# Nanobody mutants against a glutaredoxin

The target is a glutaredoxin from Gammaproteobacteria.

Target sequence: MNSKTLLLYSGDGCHLCDQAKDIVFQVLPADWRLEEISIRGVPELEARYGVRIPVIAIAGGEEKGWPFTAGQVRKMVGMSEA

Starting nanobody, numbered sequentially along the chain: QVQLQESGGGLVQAGGSLRLSCAASGRTSSIYIMGWFRQAPGKEREFVAAVRADDDSTYYADSVKGRFTISRDNAKNTVFLQMNSLKPEDTAVYYCAGLADKWGLGSPSFKIYWGKGTQVTVSS

Co-folded model of the target and the binder:
Amino acid sequence: MNSKTLLLYSGDGCHLCDQAKDIVFQVLPADWRLEEISIRGVPELEARYGVRIPVIAIAGGEEKGWPFTAGQVRKMVGMSEA
Amino acid sequence: QVQLQESGGGLVQAGGSLRLSCAASGRTSSIYIMGWFRQAPGKEREFVAAVRADDDSTYYADSVKGRFTISRDNAKNTVFLQMNSLKPEDTAVYYCAGLADKWGLGSPSFKIYWGKGTQVTVSS
């Protein structure tokens, strides 16, 4: 398990997914990666995420659907400021 | 796949100005957003400013709003940070960063690419 990868579930023409990337860029720690996963053509992913995209997630951990803020993403990846 | 090179750092008195540049090379068409982070001694790296490649939307940390301006030269894949009204608290290594498609062909994997940093020192 690579614990330093943030997943972004997205779909075709997802303008909110672009906004999600802007937020992630601002707060993702330097030793983390962002991996975008298209739900298109994957029935299980479409069923789970289709109405919720963009959804950010940590493998085996927390998921958060739109809307989310930079602070919420920072907390999710373990950068506690609270 | 993407290389970032900063320039323009240096020593400046408080109240002064500096302009940083970041030139991108390699698979530059895969870059969605570019920007600047900084890291002062003993502190965590923090976001400073960013600009989107597709519509030039800009984002700023609260600590620099009104003093710093980010801009981009589309033709040269270069991003600039104009830093005005500099304070000793702005002293840090400034890193250029870009979020880009790792394989450059609409791949599902993205990475933040980092420059090597340029030192900015603001004396009181």

All structures and binding effects here are model predictions, and experiments might show something different.

## 1. Mutant I33V/R52H

What does I33V/R52H in the binder do to predicted affinity, compared with the parent (the best design so far)?

Result: It lowers it. The swaps shorten a CDR1 side chain and remove a dependable positive charge from CDR2. Neither design settles into a reliable pose, so contacts cannot explain the drop. The starting nanobody remains the parent.

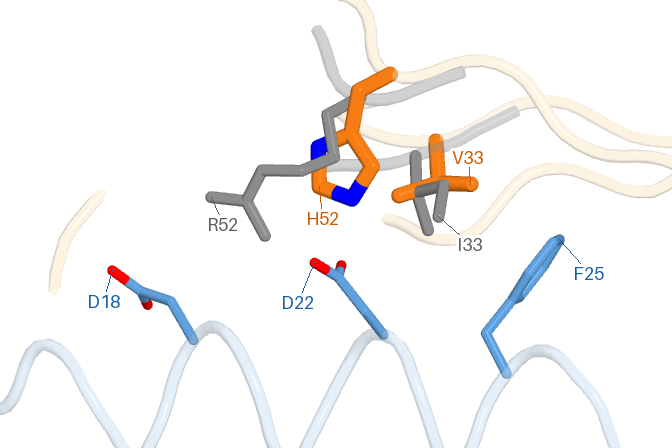
R52H and I33V near target D18, D22 and F25, with old side chains gray, new ones orange and target residues blue. Only one of the repeated predictions is pictured each time, with dashes for its possible hydrogen bonds; only those that persist from model to model count as bonds in the text.

## 2. Mutant P108L/S109I

Is the P108L/S109I mutant predicted to bind more tightly than the parent?

Result: Yes, more tightly. A credible pose emerges, with CDR3 against a target strand. Binder L108 rests on target E36 and hydrogen-bonds to it backbone to backbone, while binder I109 lies against target E35. Replacing proline frees a backbone NH, which may favor strand pairing, though either swap could be responsible. This mutant becomes the parent.

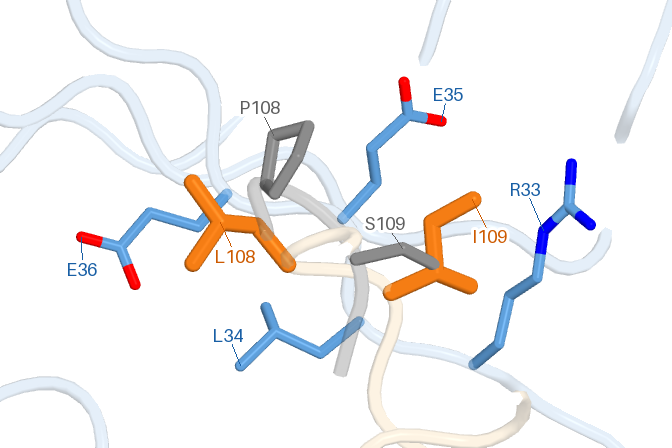
P108L and S109I beside target R33, L34, E35 and E36.

## 3. Mutant I33V/I109T

What consequence does I33V/I109T have for predicted binding?

Result: Binding weakens. Binder I33 touches both D22 and F25 on the target helix, but valine reaches only F25. Binder T109 merely grazes the strand where isoleucine sat against target E35. Elsewhere, binder Y32 gains contact with target D18, and binder F47 leaves target F25. Smaller side chains probably loosen the fit, and both swaps are dropped.

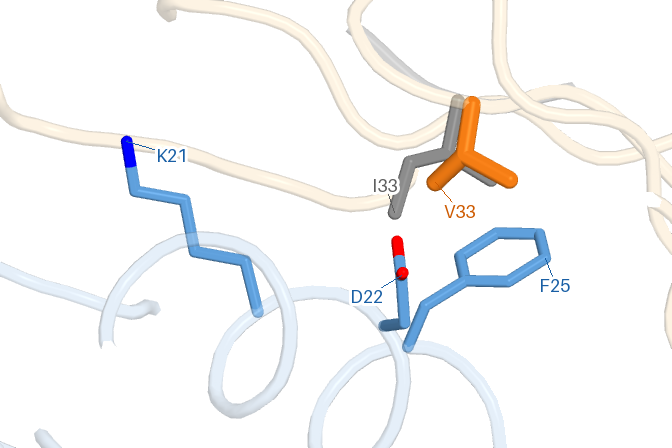
I33V with target K21, D22 and F25.

## 4. Mutant R52Y/I112V

What does R52Y/I112V do to predicted affinity?

Result: It lowers it sharply, and the pose becomes uncertain. In the parent, binder R52 forms a salt bridge with target D22, and binder I112 nestles against target F25 and L28. Tyrosine lacks the charge and valine offers less nonpolar surface, so either could contribute. The parent stays.

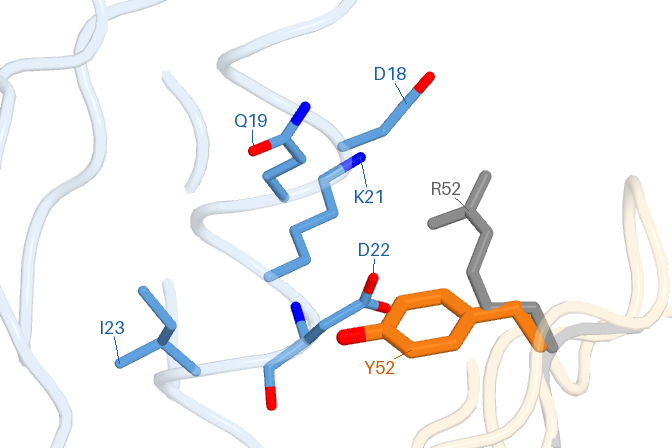
R52Y laid onto the parent's pose, near target D18, K21 and D22.

## 5. Mutant R52S/K111L

Is the R52S/K111L mutant expected to bind more tightly than the parent?

Result: No, far less tightly, and without a dependable pose. Serine is too short and neutral to replace the salt bridge from binder R52 to target D22. Binder K111 has no lasting target contact in the parent, so the lost bridge is the likelier cause. Neither swap is kept.

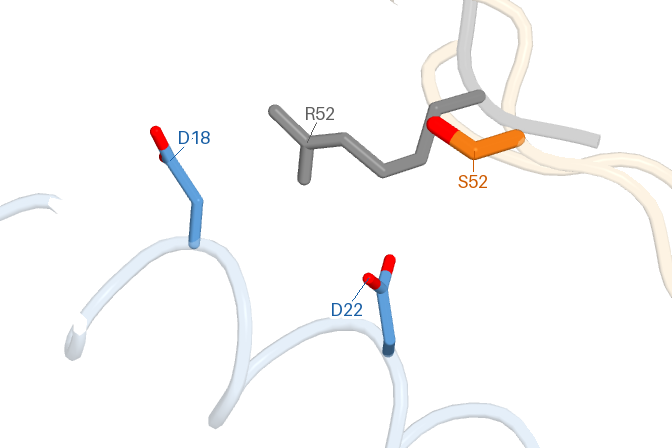
R52S with target D18 and D22.

## 6. Mutant I33V/I112H

How does I33V/I112H affect modelled binding?

Result: Binding becomes much weaker, with no clear pose. Valine again trims the binder's contact surface at position 33, while histidine puts a polar ring where I112 met target F25 and L28. Mutant 3 held a pose with I33V, which casts suspicion on I112H. The parent is retained.

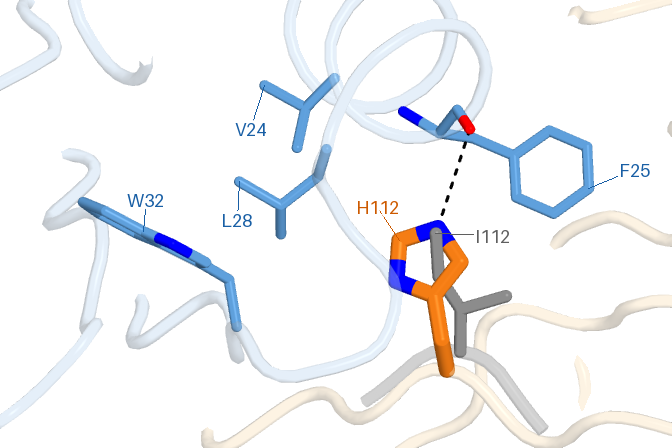
I112H among target V24, F25, L28 and W32.

## 7. Mutant R52K/F110R

What does R52K/F110R do to computed affinity?

Result: It lowers it, leaving the pose unresolved. Lysine keeps the charge of binder R52 but lacks the forked tip that suits a carboxylate such as target D22. In the parent, binder F110 lies on target K21 and L34 and pairs with the L34 backbone. Arginine there gives up the ring and may repel K21. Both swaps are discarded.

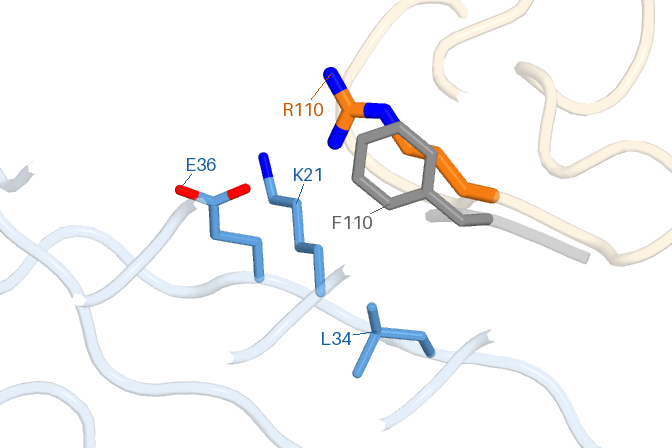
F110R laid onto the parent's pose, with target K21, L34 and E36.

## 8. Mutant L108K/F110Y

Is the L108K/F110Y mutant predicted to bind more tightly than the parent?

Result: Yes, more tightly. Binder K108 preserves leucine's backbone hydrogen bond and packing with target E36. Binder Y110 keeps the ring and backbone contacts with target L34 and adds hydrogen bonds to target K21 and E36. Its hydroxyl plausibly suits these charged neighbors, although the lysine may also help. This is the new parent.

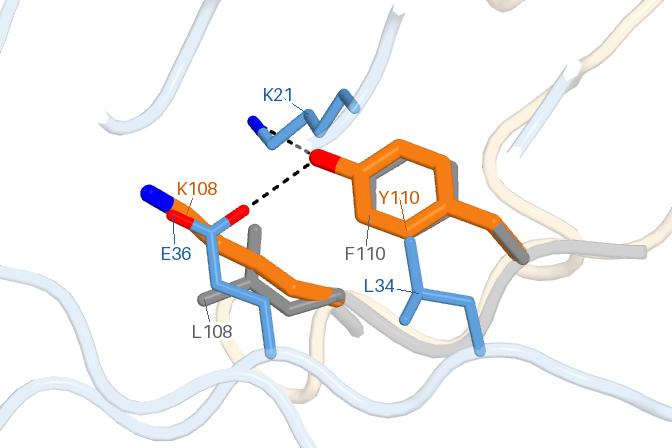
F110Y and L108K with target K21, L34 and E36.

## 9. Mutant Y32W/I112D

What consequence does Y32W/I112D have for predicted binding?

Result: Binding becomes far weaker, and no convincing pose remains. In the parent, binder Y32 hydrogen-bonds to target D18 and leans on target K21; tryptophan is bulkier and has no hydroxyl. Aspartate at binder position 112 would bring a charge against nonpolar target F25 and L28, probably a costly exchange. The parent stands.

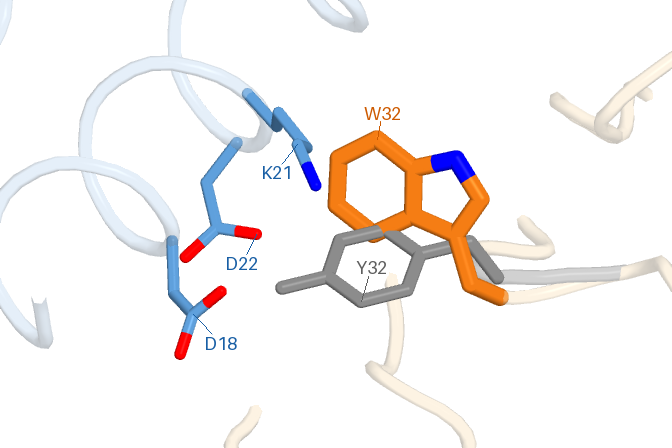
Y32W laid onto the parent's pose, near target D18, K21 and D22.

## 10. Mutant G35S/S107N

What does G35S/S107N do to predicted affinity?

Result: It lowers it greatly, and the pose is no longer trustworthy. Binder G35 just brushes target F25, so even a serine side chain might crowd that ring. Binder S107 has no consistent target contact, leaving little evidence about its role. Neither swap carries forward.

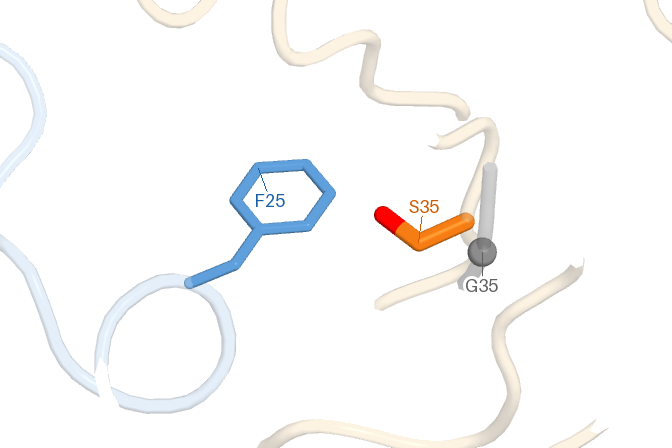
G35S beside target F25.

## 11. Mutant R52Y/K111H

Is the R52Y/K111H mutant expected to bind more tightly than the parent?

Result: No, less tightly, although it holds a pose. Binder Y52 rests on target D18 instead of forming a salt bridge with D22. Binder H111 settles against target R33, which lysine hardly reached, and binder D54 no longer sits close to like-charged target D18. These apparent gains seem not to repay the lost bridge. The parent stays.

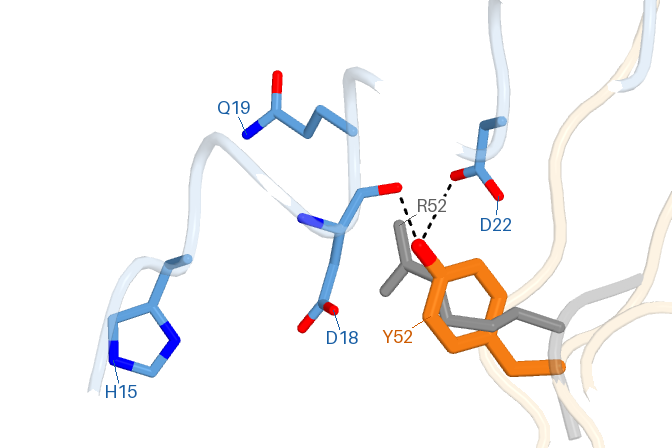
R52Y with target H15, D18, Q19 and D22.

## 12. Mutant I33R/S107N

How does I33R/S107N affect computed binding?

Result: Binding becomes stronger. Binder I33 only packed against target K21, D22 and F25. Arginine keeps the F25 contact, forms a salt bridge with D22 and hydrogen-bonds to the target's D18 backbone. Binder R52 also comes to rest on D18. N107 makes no persistent contact, so arginine is the likelier source of the gain, though it is not tested alone. Both swaps join the parent.

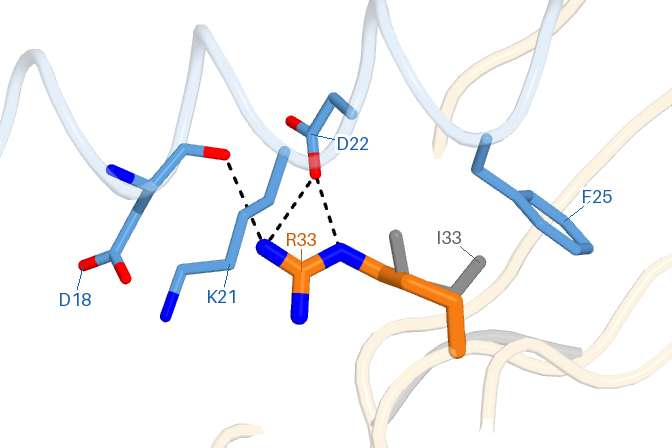
I33R with target D18, K21, D22 and F25.

## 13. Mutant Y59L/L99T

What does Y59L/L99T do to modelled affinity?

Result: It lowers it steeply. Binder Y59 lies across target D22 and Q26 and hydrogen-bonds to the D22 backbone, whereas leucine keeps only the Q26 contact. Binder T99 still touches target F25, but is smaller and more polar than leucine. Extra packing by binder R33 and Y110 apparently cannot compensate. Both swaps are dropped.

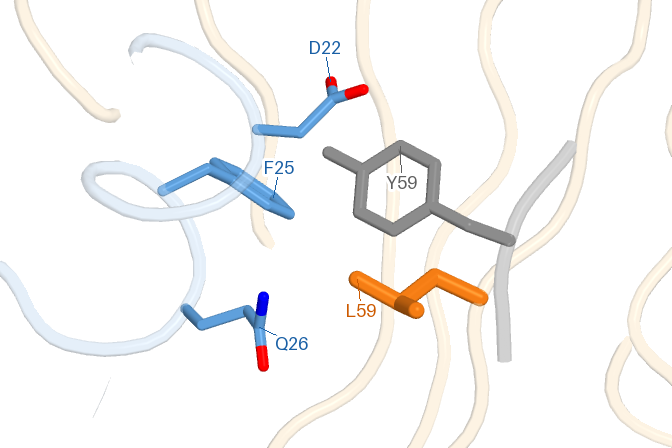
Y59L with target D22, F25 and Q26.

## 14. Mutant R52N/L99M

Is the R52N/L99M mutant predicted to bind more tightly than the parent?

Result: No, much less tightly. Binder N52 scarcely reaches target D22, giving up arginine's salt bridge and its contact with target D18. Binder M99 meets target F25 as leucine did, but binder F47 loses touch with that ring. The missing bridge is a likely cause, and methionine may also disturb the packing. The parent is unchanged.

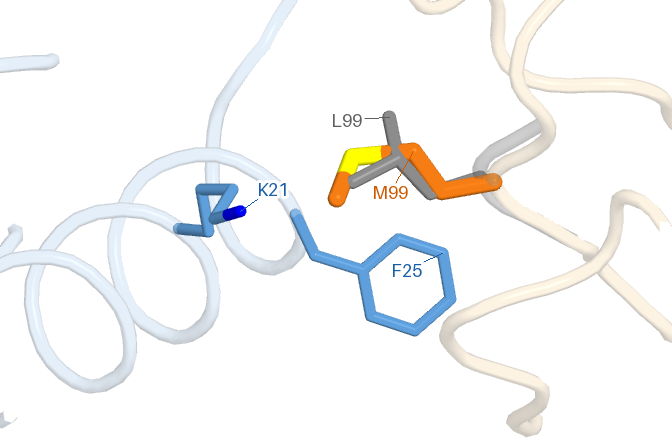
L99M with target K21 and F25.

## 15. Mutant R52Y/Y59W

What consequence does R52Y/Y59W have for predicted binding?

Result: Binding becomes far weaker, with no well-defined pose. Both swaps alter how CDR2 holds target D22, removing the charge of binder R52 and the hydroxyl of binder Y59. Mutant 11 kept a pose with R52Y, so the bulky tryptophan may add to the damage. Neither swap is kept.

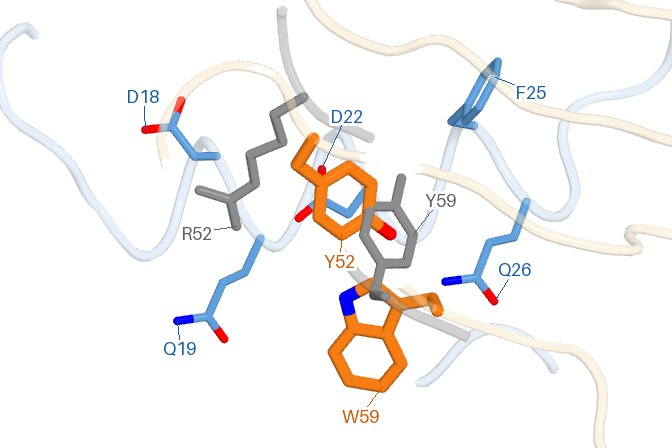
Y59W and R52Y near target D18, D22, F25 and Q26.

## 16. Mutant Y32D/K102Y

What does Y32D/K102Y do to predicted affinity?

Result: It raises it. Binder Y32 has no stable contact in this parent, whereas aspartate forms a salt bridge with target K21. Binder K102 sits near like-charged target R33, and tyrosine removes that repulsion without making a lasting contact. Meanwhile, the binder's own R33 loses its bond to the target's D18 backbone and lies against K21, another positive charge. Better charge matching overall probably explains the gain. Both swaps are kept.

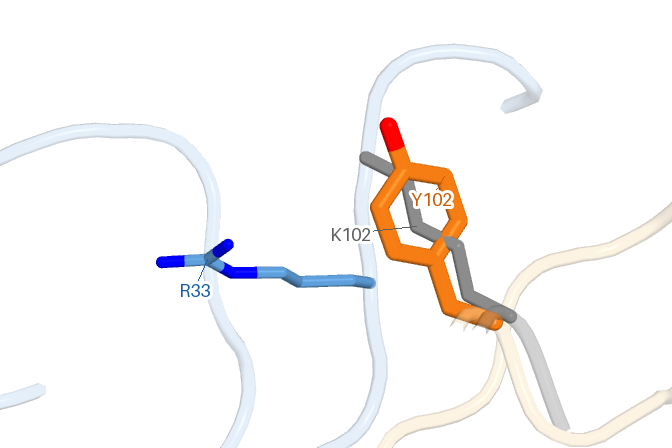
K102Y with target R33.

## The best design

Mutant 16 is the best overall, with a confidently modelled interface and far stronger predicted binding than the start. It carries Y32D/I33R/K102Y/S107N/P108K/S109I/F110Y.

Final sequence: QVQLQESGGGLVQAGGSLRLSCAASGRTSSIDRMGWFRQAPGKEREFVAAVRADDDSTYYADSVKGRFTISRDNAKNTVFLQMNSLKPEDTAVYYCAGLADYWGLGNKIYKIYWGKGTQVTVSS

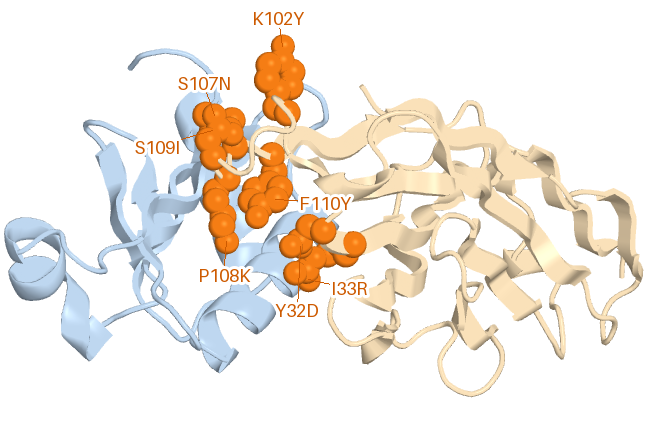
The whole final complex, with the target pale blue, the binder pale orange and side chains that differ from the start as orange spheres.

## What this target wants from a binder

The predictions favor a nonpolar cradle for target F25, built from binder F37, F47, A50, A97, L99 and I112, with I112 also covering target L28. Around it, they favor complementary charges: arginines at binder positions 33 and 52 for target D22, and aspartate at 32 for target K21. Tyrosine at binder position 59 supplies a ring and a hydrogen bond along the same helix.

At the target strand, they favor CDR3 backbone pairing with L34 and E36. That goes with leucine or lysine in place of proline at binder position 108, isoleucine at 109 and tyrosine at 110.

They disfavor replacing binder R52 or Y59, putting a smaller or polar residue at 112, and probably adding a side chain at 35 or keeping a positive charge at 102. Because every mutant carries two swaps, these preferences for individual positions remain inferences.